# Talking through a minibinder against a B3 domain, one replacement at a time

## The starting design and how it sits

Our target was the TF-B3 domain-containing protein from *Salix*, the willows. B3 domains are best known as DNA-binding modules in plant transcription factors.

Target sequence: MEVLMEKILSRTDIERRLAFPTSSRRAFSMLEGETAVYFEATDTIEKKWNFRLSRRSVITGDWLQFVREKGLKVGDKMFMWREEGATGVRYSVRAERQIFRVWVNVQ

The binder was a minibinder of 65 residues, built mostly from helices.

Starting design: SSLFDKVEEMVKEGPSEELDEVFGRLLMKGPYALIRMYEELKERFDDPEQRRYLEESIQLVREVI

Folding the sequences together gives this model.
Amino acid sequence: MEVLMEKILSRTDIERRLAFPTSSRRAFSMLEGETAVYFEATDTIEKKWNFRLSRRSVITGDWLQFVREKGLKVGDKMFMWREEGATGVRYSVRAERQIFRVWVNVQ
Amino acid sequence: SSLFDKVEEMVKEGPSEELDEVFGRLLMKGPYALIRMYEELKERFDDPEQRRYLEESIQLVREVI
């Protein structure tokens, strides 16, 4: 298991695009001439999301749809990781919110 | 003698960090069961402020399930 991102969501993340760690962006191979790579991530209810990762380390694609459907807010925590499975690399995402002094999944 | 009786007594005393910790633990065990507990607790309180506190707690739980 490799953690790609763990961050608190900013206003820009909620409103426009998800800033992605540059070190984790480098883990994605991009061919000469490609400006972005697409990958499928699975959430905690097994829904699939198609994210676009740019050379400039920005996630778009389904990101704003993910924000709207989950009802994500500034201050929520976002996790992304990858795992090697029998059929190749699998990407996973999870969001958490703090209520009653505990972090809970936003389903 | 139940957890419900203990929570009811804590609500009578008012909001507190200790009560939030109990709600957090209950939420981790089962959010729908926690909502049902809140609805039952509301039947025990006539005070508008205490009922509003319970209603707001329900809303927080509903926002994450």

Every structure and every binding result in this talk was computed by a model; nothing was measured at the bench.

In the starting model, two binder helices faced the target. Helix 2 brought E17, D20, F23 and L27; helix 4 brought S57, L60, V61, E63 and V64. On the target, they met a mostly greasy patch with a charged rim. I99 and V104 sat on strands, and F100 stood on a loop between them and was touched by residues from both helices. Around that patch lay the positive charges, K73, R97 and R101.

Binder L27 rested against target I99 and V104, while L60 covered I99 and F100. At the edges, binder E17 formed a salt bridge with target R101, and E63 formed one with K73. The backbone of V64 also hydrogen-bonded to the backbone of target Q107.

Each round below changed the parent sequence, meaning the best design so far. Before each result, you may like to make your own guess.

## Round 1: L27N

The first replacement put asparagine at L27 on helix 2, where leucine had been packed against target I99 and V104. This swapped a greasy side chain for a polar one of similar size.

L27N was predicted to weaken binding drastically, so the parent sequence stayed as it was. The model no longer settled on a reliable placement for the binder, which leaves no new contacts to interpret. The likely reason is polarity: an amide is a poor partner for isoleucine and valine.

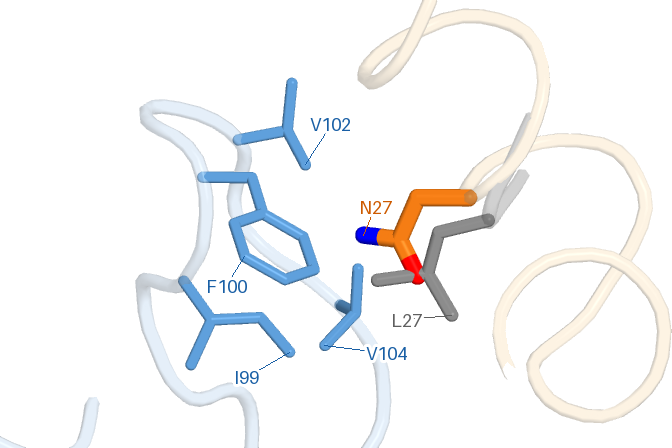
Close-up of L27N laid onto the earlier design's pose, with the old side chain in gray, the new one in orange and target residues I99, F100, V102 and V104 in blue. Only one of the repeated predictions is pictured each time, with dashes for its possible hydrogen bonds; some don't hold up in repeat predictions, and the text doesn't count them.

## Round 2: D20N

Next came D20, also on helix 2, where aspartate lay against target R101 without forming a salt bridge. Asparagine kept nearly the same shape but removed the negative charge.

D20N was predicted to leave binding about where it was, and the parent sequence was kept. N20 now had only a marginal contact with target F100. Elsewhere, binder V64 gained contact with I99, while S57 and V61 let go of F100. Perhaps little changed because the aspartate's charge had not been engaged in a salt bridge to begin with.

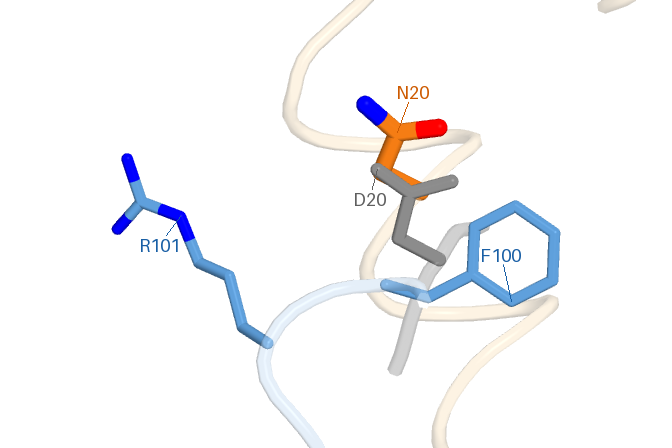
Close-up of D20N, with target residues F100 and R101.

## Round 3: L60W

On helix 4, L60 covered target I99 and F100. The replacement was tryptophan, still largely hydrophobic but much bigger.

The model predicted a severe loss of binding for L60W, and it was not carried forward. Again there was no dependable pose, so we cannot say what W60 would touch. Size is the simplest suspect: the space that held a leucine may not have had room for an indole ring.

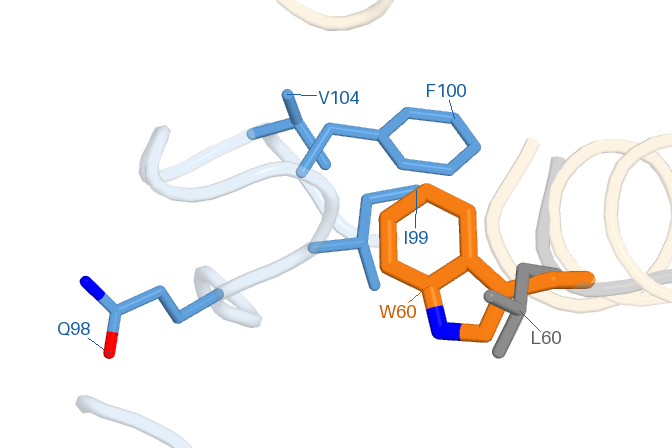
Close-up of L60W laid onto the earlier design's pose, with target residues Q98, I99, F100 and V104.

## Round 4: D20E

We returned to D20, still aspartate in the parent sequence and still resting against target R101. Glutamate preserved the negative charge on a side chain one carbon longer.

D20E was predicted to strengthen binding clearly, and it became part of the parent sequence. E20 formed a salt bridge with target R101 and also packed against F100. The extra length probably helped the acid reach the arginine, something the shorter aspartate had not managed in the model.

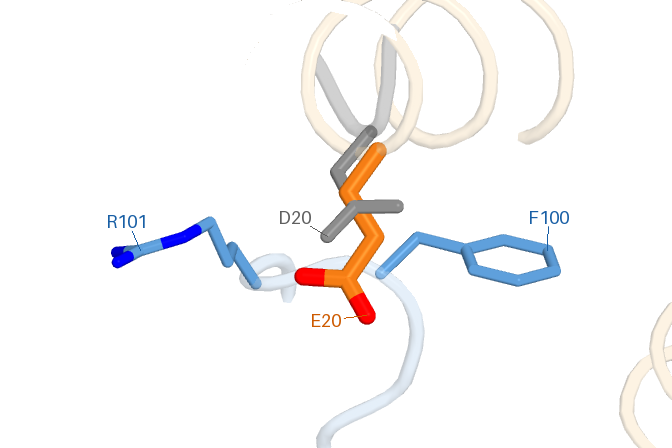
Close-up of D20E, with target residues F100 and R101.

## Round 5: L34Y

Helix 3 sat farther from the target. Its L34 only grazed F100, and the replacement there was tyrosine, larger and aromatic.

With L34Y, binding was predicted to strengthen clearly once more, so Y34 joined E20 in the parent sequence. The contacts tell a less tidy story. Y34 still only grazed F100, the E20 salt bridge with R101 disappeared from the model, and V61 shifted its packing from F100 to I99. An aromatic ring near F100 may suit this spot, but the listed contacts do not really account for the gain.

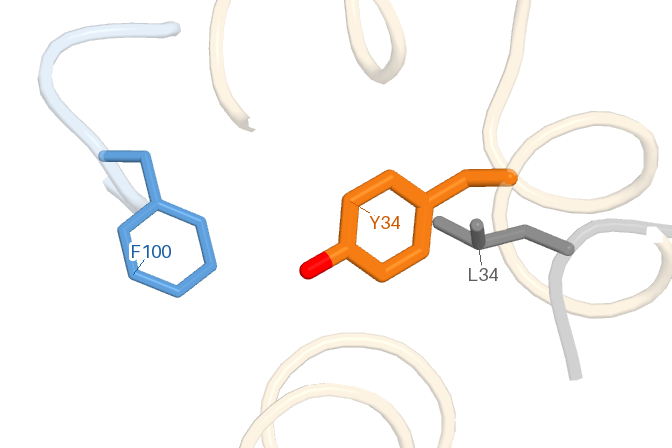
Close-up of L34Y, with target residue F100.

## Round 6: I65L

I65, the last residue of the binder, lay in a loop with a slight contact to target Q107. Leucine rearranged the same number of carbons.

I65L was predicted to make essentially no difference, and isoleucine stayed. L65 had the same slight contact with Q107. That fits a conservative swap at the margin of the interface.

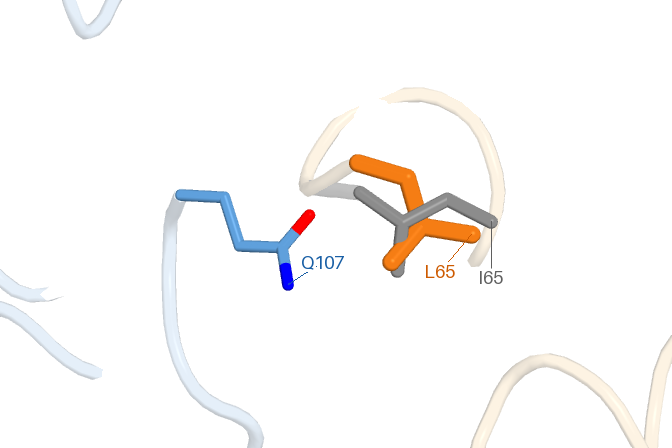
Close-up of I65L, with target residue Q107.

## Round 7: Y34W

Y34, now in the parent sequence, was still just grazing target F100. Tryptophan offered a larger aromatic surface.

Y34W was predicted to bind about as well as its parent, and tyrosine was retained. W34 did pack properly against F100, but L60 and V61 both lost their contacts with target I99. The contact gained and those lost may roughly have offset each other.

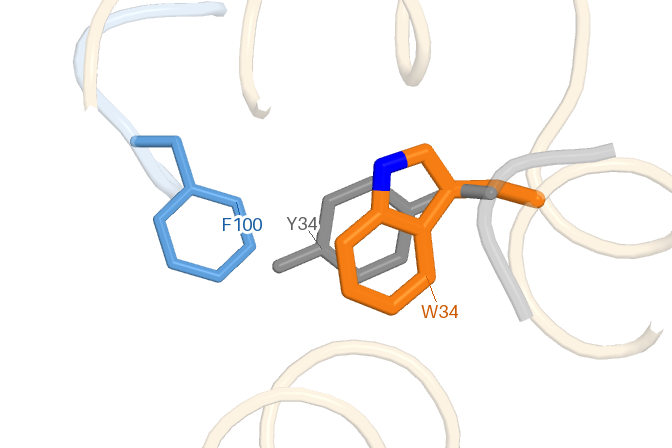
Close-up of Y34W, with target residue F100.

## Round 8: S57G

On helix 4, the small side chain of S57 packed against target F100. Glycine took that side chain away altogether.

For S57G, predicted binding was practically unchanged, and serine remained. G57 kept only a faint contact with F100, and L60 lost its own contact with that residue. The serine side chain, it seems, was contributing little that the model valued.

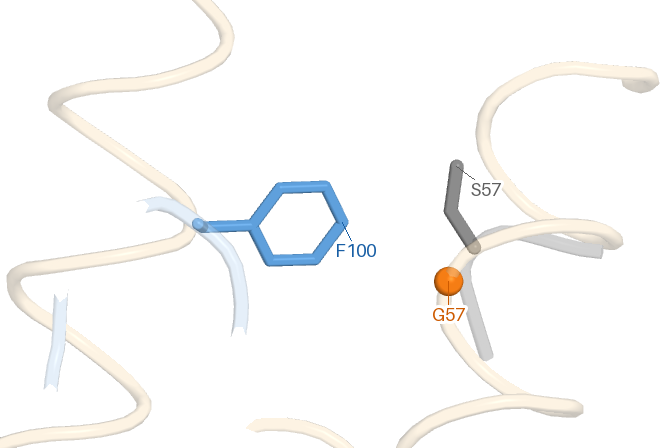
Close-up of S57G, with target residue F100.

## Round 9: S57L

The same serine, with the same F100 contact, was then replaced by leucine, which is bulkier and greasier.

S57L was predicted to weaken binding severely, and the parent sequence did not change. L57 still packed against F100, while V61 lost its contact with I99. Since glycine had been tolerated here, added bulk is a more likely culprit than the loss of serine's hydroxyl.

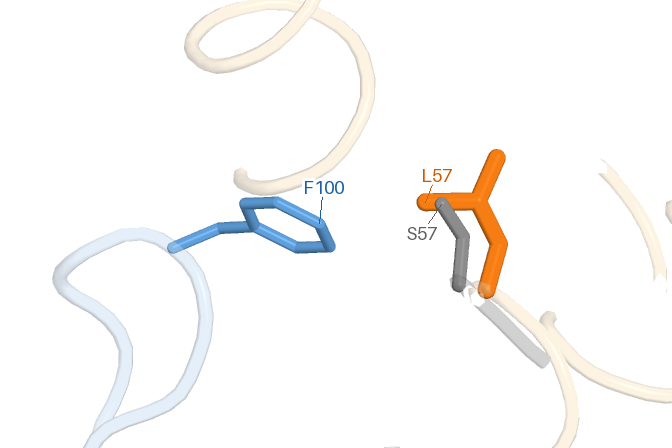
Close-up of S57L, with target residue F100.

## Round 10: Y38F

Y38, on helix 3, had no lasting contact with the target. Phenylalanine kept the ring and dropped the hydroxyl.

Y38F was predicted to strengthen binding clearly, and F38 entered the parent sequence alongside E20 and Y34. Like the tyrosine before it, F38 had no lasting contact with the target, so the interface does not explain the gain. A less polar ring might suit the binder's own structure better, but that is only a guess.

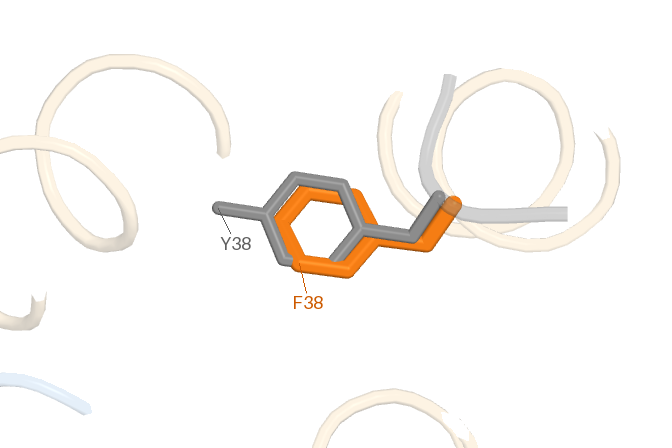
Close-up of Y38F, with no target residue close enough to be drawn.

## Round 11: G24E

G24 lay on helix 2, slightly touching target F100 and V102. Glutamate brought both length and negative charge.

G24E was predicted to weaken binding, and glycine stayed in place. Yet E24 gained plenty: it packed against F100, R101 and V102, and its side chain hydrogen-bonded to the backbone of R101. Y34 also packed against F100, while V64 lost I99. Those contacts do not explain the decline; a bulky, charged side chain may simply carry a cost where glycine had fitted.

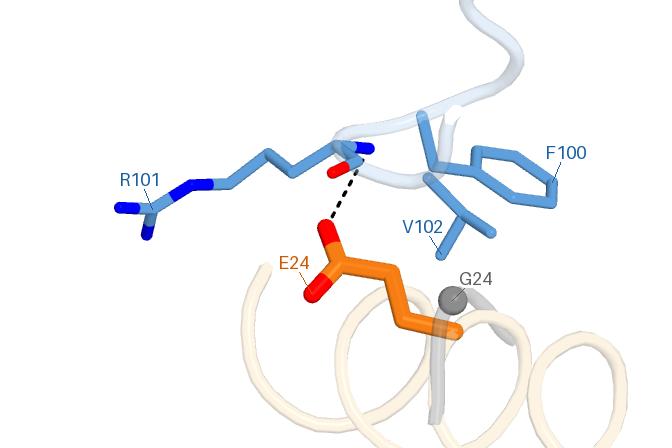
Close-up of G24E, with target residues F100, R101 and V102.

## Round 12: V64M

V64, on helix 4, packed against target R97, I99, V104 and V106, and its backbone hydrogen-bonded to that of Q107. Methionine was also hydrophobic, but longer and more flexible.

V64M was predicted to weaken binding drastically, leaving valine in the parent sequence. M64 kept every one of those contacts, backbone hydrogen bond included, and Y34 even added packing on F100. The contact picture therefore gives no explanation, though the longer side chain may have fitted less comfortably.

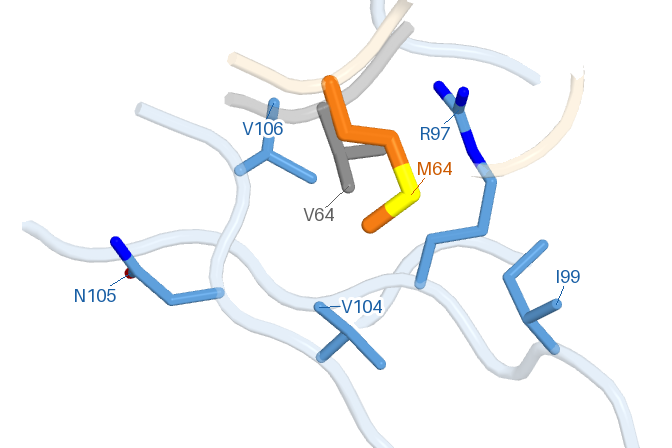
Close-up of V64M, with target residues R97, I99, V104, N105 and V106.

## Round 13: L27E

Back at L27, leucine now packed against target I99, V102 and V104. This time the replacement was glutamate, which is negatively charged.

The prediction for L27E was a drastic loss of binding, and leucine was kept. No trustworthy pose emerged. As with asparagine, the likely problem was a polar group, here a charged one, facing a hydrophobic patch.

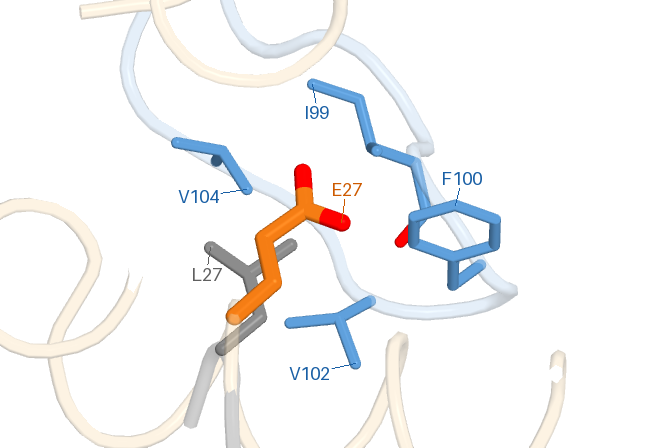
Close-up of L27E laid onto the earlier design's pose, with target residues I99, F100, V102 and V104.

## Round 14: E20Y

E20 was packing against target F100 in the current parent sequence. Tyrosine exchanged its acid for an aromatic ring.

E20Y was predicted to weaken binding, so glutamate held its place. Y20 still packed on F100, and Y34 joined it there, but V64 lost I99. Ring against ring was evidently not enough; losing a negative charge close to R101 may have mattered, even though the parent model showed no salt bridge there.

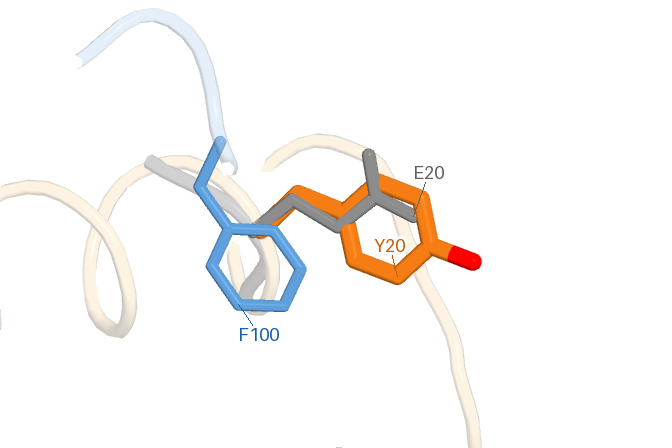
Close-up of E20Y, with target residue F100.

## Round 15: E17D

E17 had begun with a salt bridge to target R101, but in the current parent sequence it had no lasting contact with the target. Aspartate kept the charge and shortened the reach.

E17D was predicted to leave binding nearly unchanged, and glutamate stayed. D17 made no lasting contact either, which fits the flat result.

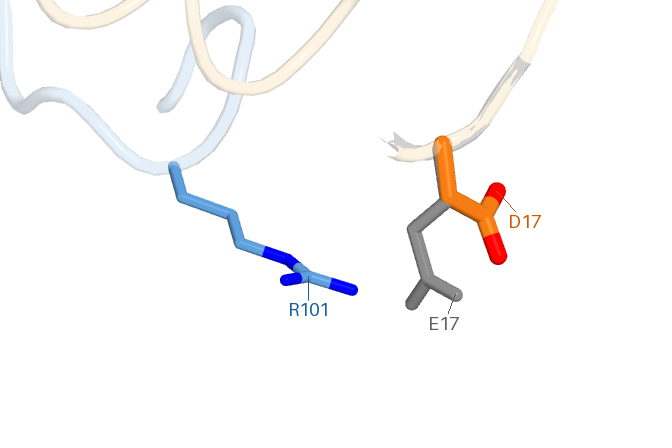
Close-up of E17D, with target residue R101.

## Round 16: V61Y

V61, on helix 4, packed against target I99. Tyrosine was far larger and carried a hydroxyl.

V61Y was predicted to weaken binding severely, and valine was kept. The model gave no firm pose, so the new contacts remain unknown. Too much bulk in a closely packed spot is the plainest reading.

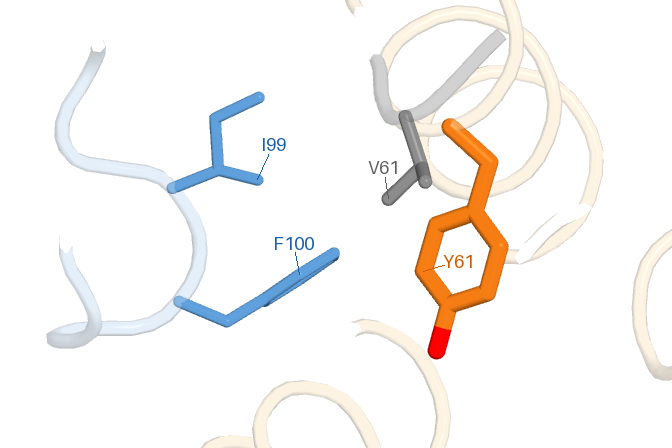
Close-up of V61Y laid onto the earlier design's pose, with target residues I99 and F100.

## The final design: D20E, L34Y and Y38F

The parent sequence left standing carried three replacements, and it was predicted to bind far more strongly than the starting design.

Final design: SSLFDKVEEMVKEGPSEELEEVFGRLLMKGPYAYIRMFEELKERFDDPEQRRYLEESIQLVREVI

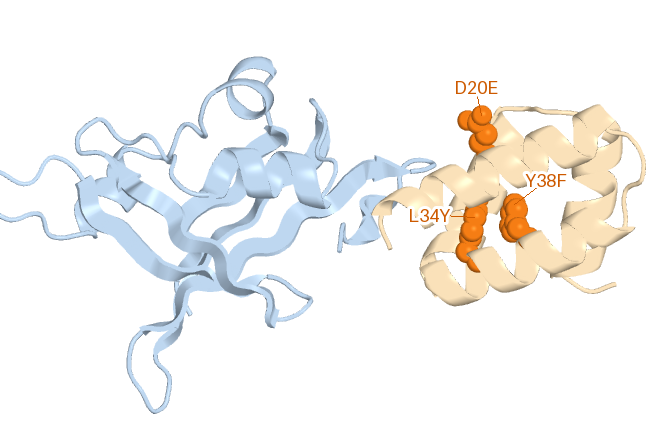
The whole final complex, with the target in pale blue, the binder in pale orange and the side chains that differ from the start shown as orange spheres.

## What this target wants from a binder

The predictions favor a compact hydrophobic center. In the final model, binder L27 covered target I99, V102 and V104, with M28 beside it on V102. F23 and L60 met F100, and L60, V61 and V64 shared I99. Position 27 should stay greasy, since both polar replacements were predicted to fail badly. Positions 60, 61 and 64 appear to want the modest hydrophobic side chains they have, although only one larger alternative was tried at each.

Around that center, the predictions favor acids facing the target's positive charges. E63 formed salt bridges with K73 and R97. At position 20, glutamate did better than aspartate, and tyrosine did worse than glutamate, though the salt bridge to R101 did not persist in the model. Near Q107, the V64 backbone and Y32 supplied hydrogen bonds.

Small residues look best where the helices come close: serine or glycine at 57, but not leucine, and glycine rather than glutamate at 24. An aromatic residue at 34 is favored, with tyrosine and tryptophan about equal. Phenylalanine at 38 is favored too, for reasons the interface does not reveal.

The main things to avoid are polar groups against the I99 and V104 patch, and extra bulk along helix 4. New contacts alone are a poor guide: G24E gained several, and V64M kept all of its own, yet both were predicted to bind less well.